Designing a minibinder against a Sphingobacterium carbohydrate kinase

The target was a carbohydrate kinase from Sphingobacterium: MHQEHNLKATCFGEILWDLFPGKDKTAGGAPFNVGYHLHQMGIEVHMISAVGQDALGDELLKKLDRWNISSKGIQRNSDYPTSTVVATIDEDNEAHYEIKEGVAWDHIQLMDTDMQQIKEAKALVFGSLAARNSVSRETLFSLVESSSYRIFDVNLRPPYIDQELLLQLLQKSDLAKFNAAELQLVLSYLGKQYKDVKDGIFFLQDHFEIPEIILSRGASGATYFHGKNVYALPAAKVVVEDTVGSGDSFLAGFVSGRLSGMNPEEALEQAICLSGFVTSKSGACPDYTQQDIVAMQEVYRQQS

The starting binder had 72 residues: MYYFDPDDPELREIAEEMREAWEEGDLDRFDRAFAEFFEKFGVDPGYLSEDELEDLFSKFGLNREIYEYLFG

The predicted pose of the binder on its target:
């Protein structure tokens, strides 16, 4: 509730433009979206990523500036372009999406200023996609070693990370967020026979020494495991407009609550309501205030 | 590496179990059936694109809500 504390978080990874034929391009990337929502929830955000020395990179930096989000952690790469996700339409009129390799955020360098920000921050949020290239992967591993609260959004995407990388990132996490399929995948990698959700999650907590796990299950809601304590809440009932960024906003809502000292159920409710709000709007990063989220929480409580 | 056979009768039987559990709202039963499907499918989902996963699910009669539950 109080904003007297200057709470800081760092987000590491991809920043990109989504390109769809006949539509205006949209800024994206999971850590970019998480960073936006953390900022909207009152967290001071340091974004660690890279763009090319090109017009698309300039536009991403301008977008951060318009949102009053610092771009000091966004590197300019002269050898690699700003990332795009390109939709192409095949002969059956189906859209196909490609995340190009050889882009600026594949080559995020370790900077002393980023290391200083990590030591001051309360959290580091990261995923696996930006670690696909050894340059950014090695930078991420160095940042993780200096962070006090390591938040891994598993969020698997093509092109896919290898098994070894995924298990290494889990080993370096204090909080990990899974969907149902990702939980099953990791248990399979470890040779753990699935019995039920709690058995699987407690196994992962012991195996990787991860104190906190979030399991999201779409419209069936979310469950937060804090040690052996289990908190489950149903999804917000909203008219769905756009599901893009729903997981990113969920994570930001939870993390901002956690950092602000909310109890587990309060943080989970905030995550669910922010995600519900975002899902009811167009795009991953709609405009809003914290009061909009408070209002959503009041509606959410009345629906139960 | 992955392998799948959309005509495998064991996979089809498990997919039917998933559908039935889902329609009844029995998520514990659904999760166990999915674990069996995943194990017998023998495919790391990471080798399939989002489009390939959706197409595969369509072939087994698994709807968009189930996809979002698992991968959302």
């Amino acid at each position: 509730m109080h904003q007297e504390h200057n709470l800081k978080a760092t987000c590491f990874g991809e920043i990109l433009w989504d390109l769809f034929p006949g539509k205006d391009k949209t800024a994206g990337g999971a850590p970019f979206n998480v960073g936006y929502h953390l900022h909207q929830m009152g967290i001071e955000v340091h974004m660690i990523s890279a763009v090319g020395q090109d017009a698309l990179g300039d536009e991403l930096l301008k977008k951060l500036d318009r949102w009053n989000i610092s771009s000091k952690g966004i590197q300019r790469n002269s050898d690699y372009p700003t990332s795009t996700v390109v939709a192409t339409i095949d002969e059956d009129n189906e859209a196909h999406y490609e995340i190009k390799e050889g882009v600026a955020w594949d080559h995020i360098q370790l900077m002393d200023t980023d290391m200083q920000q990590i030591k001051e921050a309360k959290a580091l949020v990261f995923g696996s996609l930006a670690a696909r290239n050894s340059v950014s992967r090695e930078t991420l591993f160095s940042l993780v070693e200096s962070s006090s609260y390591r938040i891994f959004d598993v969020n698997l995407r093509p092109p896919y990370i290898d098994q070894e990388l995924l298990l290494q990132l889990l080993q370096k996490s204090d909080l990990a967020k899974f969907n149902a399929a990702e939980l099953q995948l990791v248990l399979s990698y470890l040779g753990k026979q699935y019995k039920d959700v709690k058995d699987g999650i407690f196994f992962l907590q012991d195996h990787f020494e991860i104190p906190e796990i979030i399991l999201s299950r779409g419209a069936s809601g979310a469950t937060y495991f804090h040690g052996k304590n289990v908190y489950a809440l149903p999804a917000a009932k909203v008219v769905v407009e756009d599901t893009v960024g729903s997981g990113d906003s969920f994570l930001a809502g939870f993390v901002s609550g956690r950092l602000s000292g909310m109890n587990p159920e309060e943080a989970l409710e905030q995550a669910i309501c922010l995600s519900g709000f975002v899902t009811s709007k167009s795009g991953a990063c709609p405009d809003y205030t914290q009061q909009d989220i408070v209002a959503m929480q009041e509606v959410y409580r009345q629906q139960s | 590496m992955y392998y799948f056979d959309p005509d495998d009768p064991e996979l089809r039987e498990i997919a039917e179990e998933m559908r039935e559990a889902w329609e009844e709202g029995d998520l514990d039963r659904f999760d166990r059936a999915f674990a069996e499907f995943f194990e017998k499918f023998g495919v790391d989902p990471g080798y399939l694109s989002e489009d390939e996963l959706e197409d595969l699910f369509s072939k087994f009669g698994l709807n968009r809500e189930i996809y979002e539950y698992l991968f959302g």

All structures and binding effects described here were computed, not measured.

The first candidate carried D55→Y in binder helix 4, where the aspartate had no lasting contact with the target. The predicted effect was neutral. The tyrosine found no partner either, and although binder Y69 gained a hydrogen bond to target R217, the starting sequence remained the best design so far.

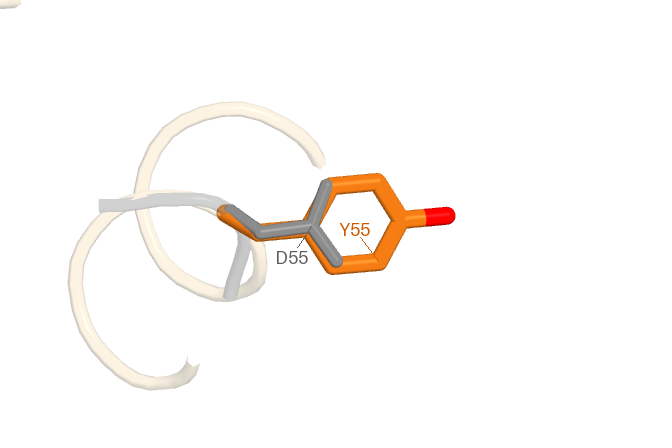
D55→Y, with the old side chain in gray and the new one in orange; target residues, blue in other close-ups, are too distant to appear. In every panel, a dashed line is a polar contact in that particular model; a bond that most other predictions lack is treated as absent in the text.

L27→A shortened a helix 2 leucine that only grazed target S220. This replacement was expected to hurt badly and was dropped. The binder could no longer be placed reliably on the target, which the loss of so faint a contact did not explain.

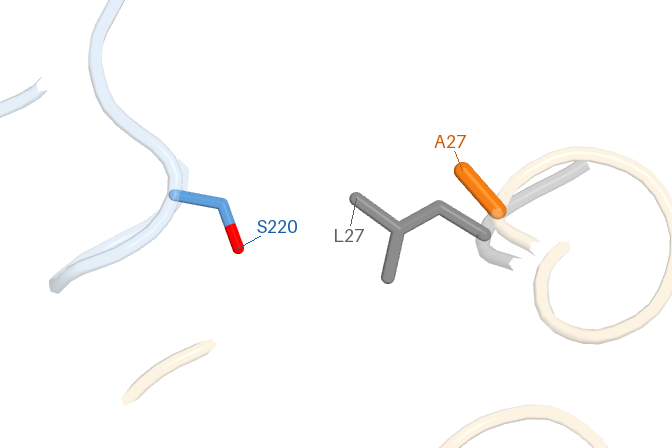
L27→A beside target S220, with the variant overlaid on the earlier pose.

R32→Q/E50→K/F71→Q changed helices 2, 4 and 5 together. Binder R32 had rested against target Y194, E50 had brushed target P158, and F71 had lain against target A181 while its backbone hydrogen-bonded to target N179. The predicted effect was strongly negative, and the set was discarded. No dependable binding arrangement emerged. Trading an interface aromatic ring for a polar amide may have been costly, but no single replacement could be blamed.

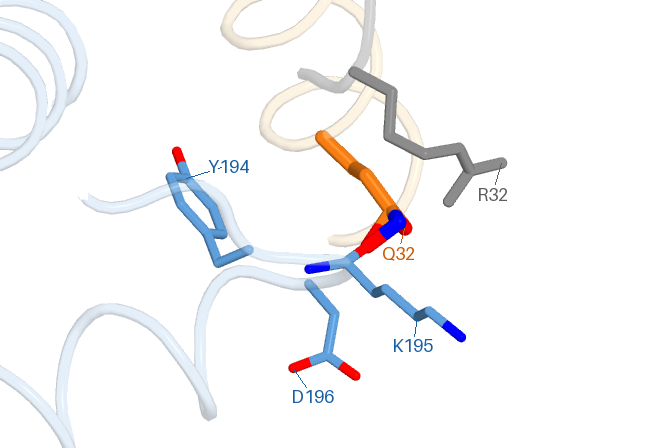
R32→Q with target Y194, K195 and D196.

G46→K put a long, charged side chain in helix 3, where the glycine had made no persistent contact. The modelled interface deteriorated sharply, so the lysine was not kept. The binder lost its well-defined position. In the earlier pose this site lay near target L156, I161 and L185, hydrophobic surroundings that probably could not accommodate lysine's length and charge.

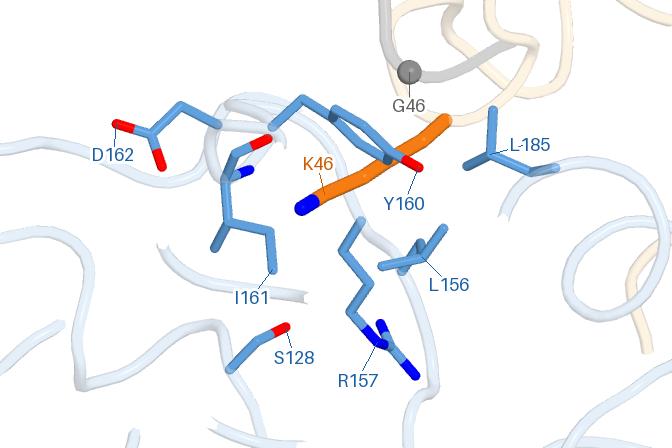
G46→K overlaid on the earlier pose, among target residues including L156, R157, I161 and L185.

In helix 2, D31→H replaced an aspartate that formed a salt bridge with target R217, leaned on target Y194 and hydrogen-bonded through its backbone to target Q184. The predicted effect was large and negative, and D31 stayed. The variant had no convincing placement. Histidine is bulkier and mostly uncharged, so it was probably a poor substitute for a carboxylate facing an arginine.

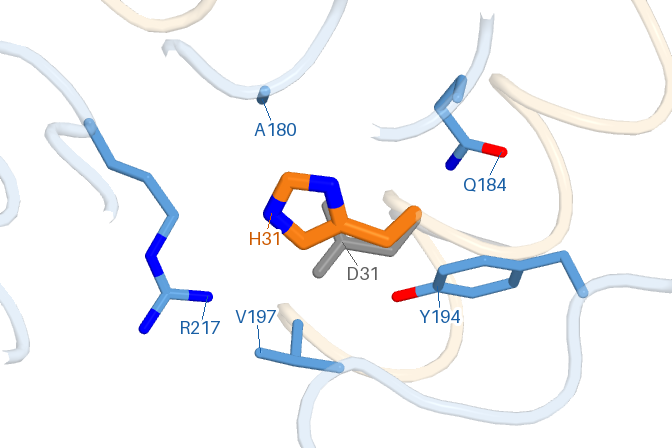
D31→H overlaid on the earlier pose, with target A180, Q184, Y194, V197 and R217.

L70→I exchanged one isomer for another in helix 5, where the leucine's backbone hydrogen-bonded to the backbones of target A180 and A181. The swap was expected to hurt severely and was rejected. The binding geometry became uncertain. Isoleucine branches right beside the main chain, and its different shape may have disturbed the packing that held this backbone in place.

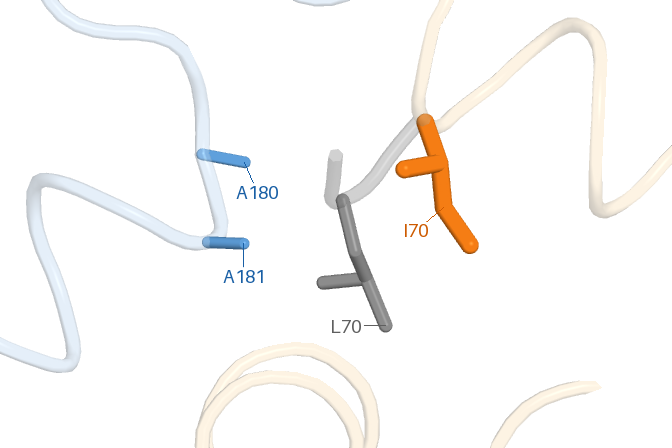
L70→I next to target A180 and A181.

A35→P altered a helix 2 alanine that sat against target Y194. The modelled interface deteriorated, and the alanine was retained. No trustworthy pose was found for the variant. Proline lacks the amide hydrogen that helical hydrogen bonding requires, so it may have distorted this contact helix.

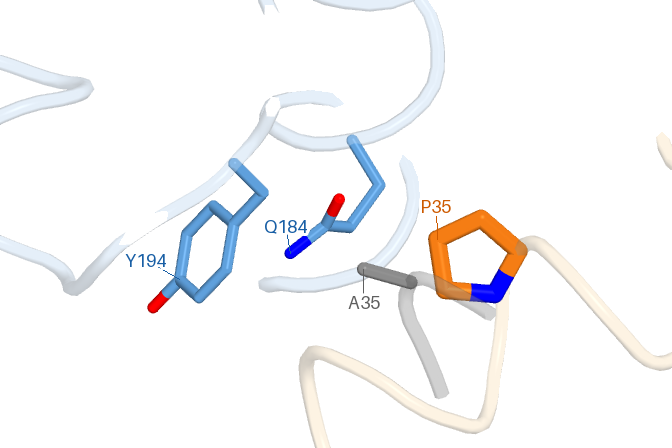
A35→P with target Q184 and Y194.

E50→Y introduced a ring in helix 4, where the glutamate lightly touched target P158. The prediction was essentially unchanged, leaving the starting sequence as the best design so far. The tyrosine lay against target P158 and hydrogen-bonded to the backbone of target L156. Additional contacts were evidently not enough, perhaps because they only repaid the cost of immobilizing the side chain and displacing water.

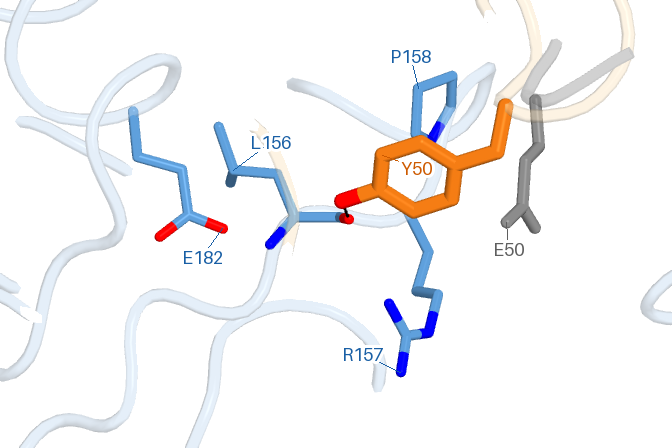
E50→Y with target L156, R157, P158 and E182.

The next candidate was F38→L/D51→E/E68→S. Binder F38 in helix 2 had contacted target L185 and S188, D51 in helix 4 had hydrogen-bonded to target H96, and E68 in helix 5 had skimmed target G218. Together the replacements were expected to hurt greatly, and none was carried forward. With no reliable pose and three simultaneous changes, the cause could not be assigned.

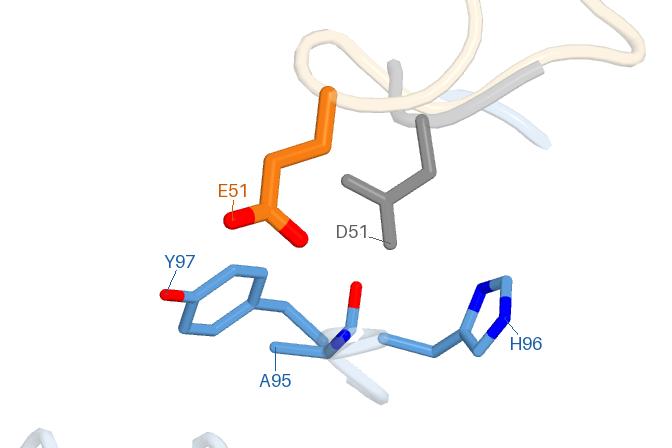
D51→E with target A95, H96 and Y97.

G46→V gave a small, branched side chain to the helix 3 glycine, which had no stable target partner. The modelled interface improved, and this candidate became the best design so far. V46 nestled among target L156, I161, A181 and L185. Nearby, binder Y47 now met target I161, and binder D44 traded its hydrogen bond to target Y189 for contact with target L185. In helix 2, R32 gained a hydrogen bond to the backbone of target K195, while D31 lost its salt bridge and F38 lost touch with target L185. Valine probably filled a hydrophobic hollow that glycine left empty and lysine fitted poorly.

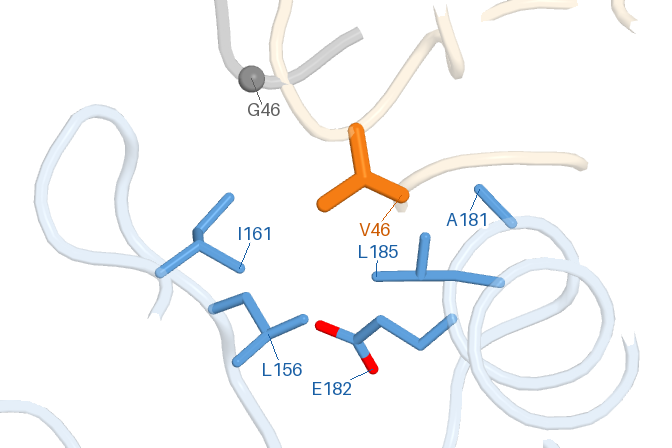
G46→V with target L156, I161, A181, E182 and L185, the old binder overlaid on the new pose.

On that background, E68→R reversed the charge of a helix 5 residue at the fringe of target R217 and G218. It was expected neither to help nor to hurt and was set aside. The arginine made only glancing contact with those residues and with target V240 and T243, which suggested that charge mattered little here. Binder V46 lost contact with target L156, and binder F71 lost its backbone bond to target N179, without evident cost.

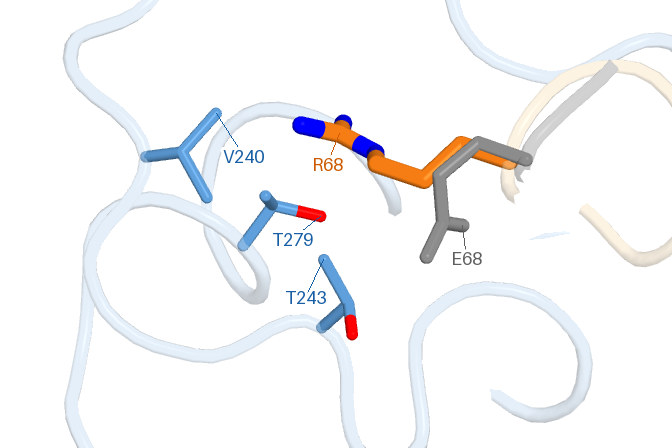
E68→R with target V240, T243 and T279.

Y69→E replaced the neighboring tyrosine, which lay against target R217 and S220. The predicted effect was negative, so Y69 stayed. Yet the glutamate kept contact with target R217, formed a salt bridge with it and hydrogen-bonded to target S220, while binder D31 regained its own bridge to that arginine. The broad aromatic surface was probably worth more than these polar interactions, which must compete with water.

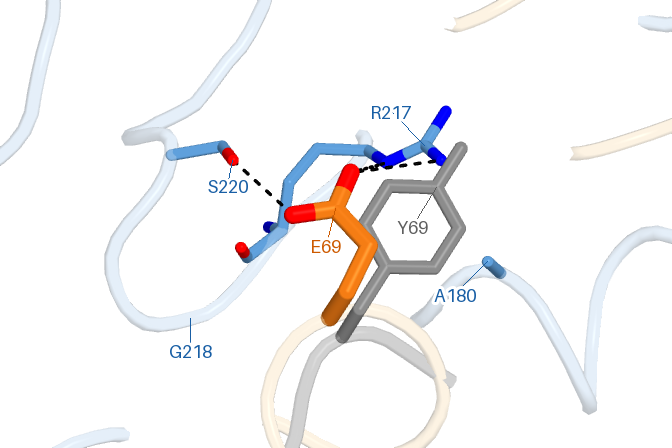
Y69→E with target A180, R217, G218 and S220.

P45→V changed a helix 3 proline that had no sustained contact with the target. The predicted effect was positive, and V45 joined V46 in the best design so far. The new valine made no lasting contact either, but binder D31 recovered its salt bridge to target R217, and binder F38 settled against target Q184 and L185. Hydrogen bonds from binder D31 to target Q184 and Y194, and from binder R32 to target K195, disappeared. The benefit was presumably indirect, with removal of the rigid proline letting the helices sit differently.

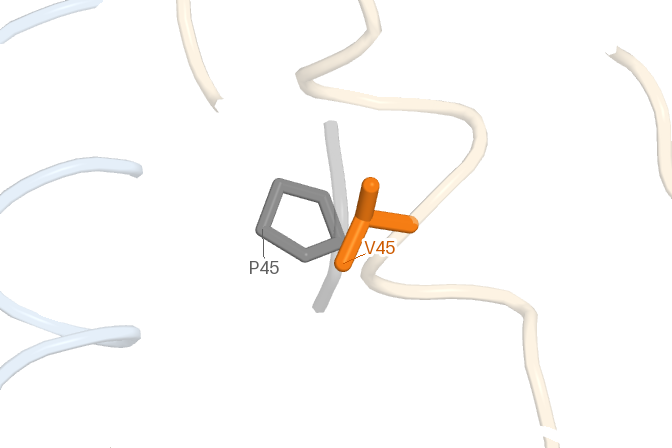
P45→V, with no target residue near enough to be drawn.

L70→F enlarged the helix 5 leucine whose backbone paired with target A180 and A181. The modelled interface deteriorated greatly, and leucine was kept. Phenylalanine preserved those hydrogen bonds and pressed against target A180, but binder F34 lost contact with target A181 and binder F71 lost its backbone bond to target N179. Taken with the isoleucine result, this suggested that the site needed leucine's particular shape as well as its hydrophobicity.

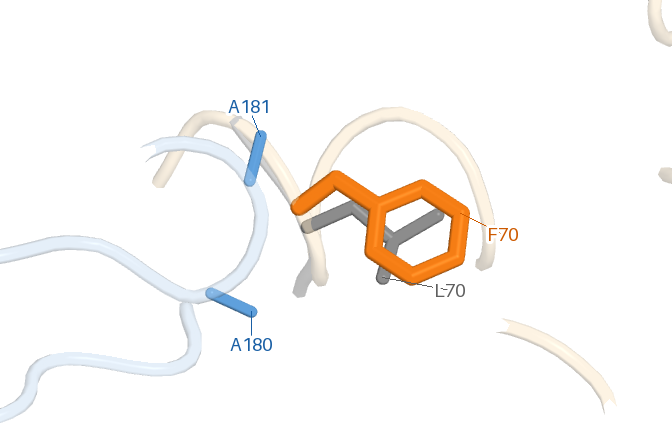
L70→F next to target A180 and A181.

L27→N placed a polar amide in helix 2, where leucine just reached target S220. The predicted effect was negligible, and the replacement was not adopted. Asparagine held no steady contact, so the touch on the target seemed dispensable. The contacts did not explain why alanine had fared so differently; asparagine's more leucine-like size or the two valines now present may have mattered.

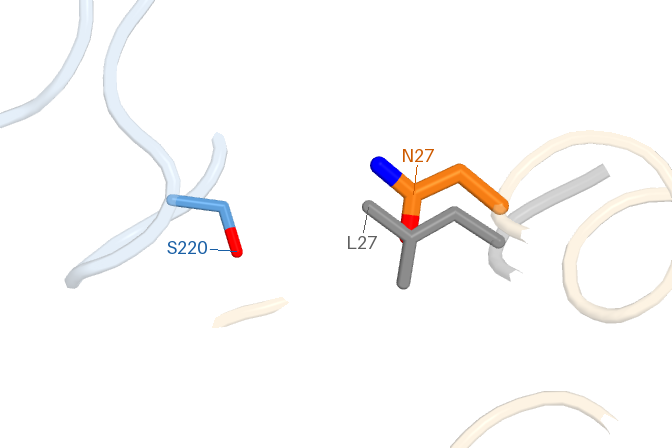
L27→N beside target S220.

F38→S removed a helix 2 ring that covered target Q184, L185 and S188. The modelled interface held about level, and the best design so far kept F38. Serine did not engage the target, but binder D31 regained hydrogen bonds to target Q184 and Y194, and the backbone of binder A35 bonded to target Q184. These gains may have offset the lost packing.

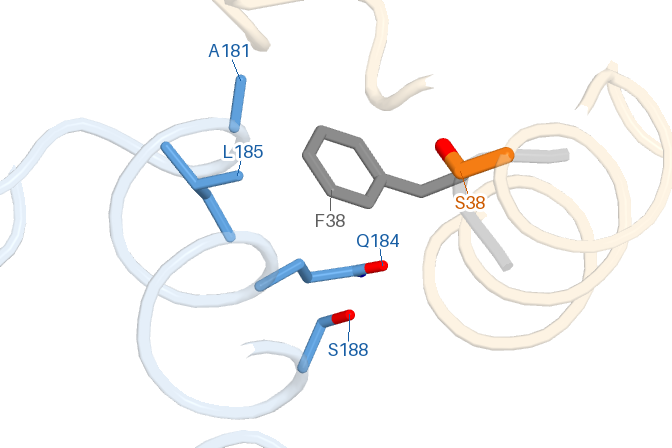
F38→S with target A181, Q184, L185 and S188.

F30→L/E54→I/E68→R combined replacements in helices 2, 4 and 5. Binder F30 and E54 had no regular target partners, and E68 only grazed target R217, G218 and T243. The combination was expected to help, and all three were carried forward. L30 and I54 still made no steady contact, and R68 remained peripheral. Elsewhere, the backbone of binder G72 gained hydrogen bonds to target N179 and S216, binder D31 met target V197, and binder F38 left target S188. A subtle reseating of the binder was plausible, but no one replacement could be credited, and E68→R alone had been neutral on an earlier background.

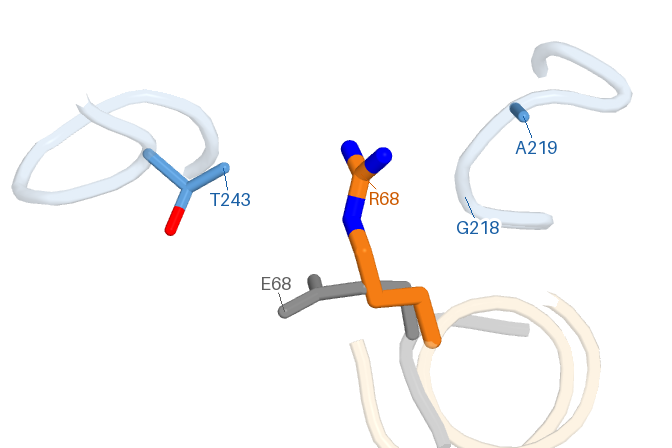
E68→R with target G218, A219 and T243.

That candidate was the best overall. It carried F30→L/P45→V/G46→V/E54→I/E68→R, had a confidently modelled interface and was predicted to be far better than the start: MYYFDPDDPELREIAEEMREAWEEGDLDRLDRAFAEFFEKFGVDVVYLSEDELIDLFSKFGLNREIYRYLFG

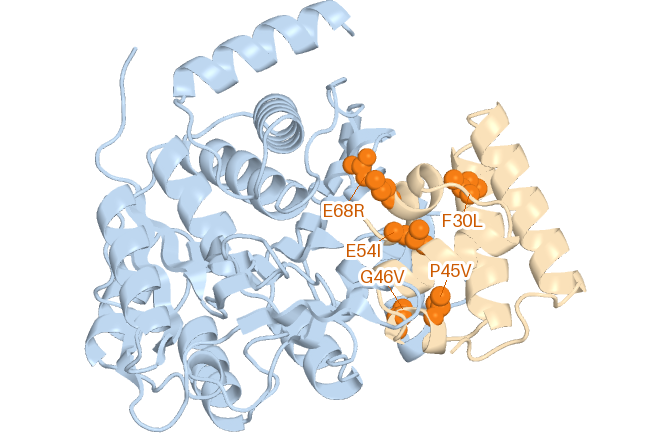
The final complex, with the target in pale blue, the binder in pale orange and side chains that differ from the start as orange spheres.

For this target, the predictions favored a compact hydrophobic side chain at binder position 46, facing target I161 and L185 and flanked by binder V43 and Y47, with valine preferred to proline at 45. In helix 2 they favored aspartate at 31 opposite target R217 and alanine at 35 against target Y194. Binder F34, never varied, covered target A180, A181 and Q184, whereas the ring at binder position 38 appeared replaceable by serine. Near the binder's C terminus they favored an aromatic ring at 69 against target R217 and S220, and specifically leucine at 70, with the backbone of positions 70 to 72 bonding to target N179, A180, A181 and S216.

The predictions disfavored lysine at binder position 46, histidine at 31, proline at 35, glutamate at 69, isoleucine or phenylalanine at 70 and, for unclear reasons, alanine at 27. Extra polar contacts alone did not ensure stronger predicted binding, while hydrophobic fit and some replacements outside the contact surface were rewarded.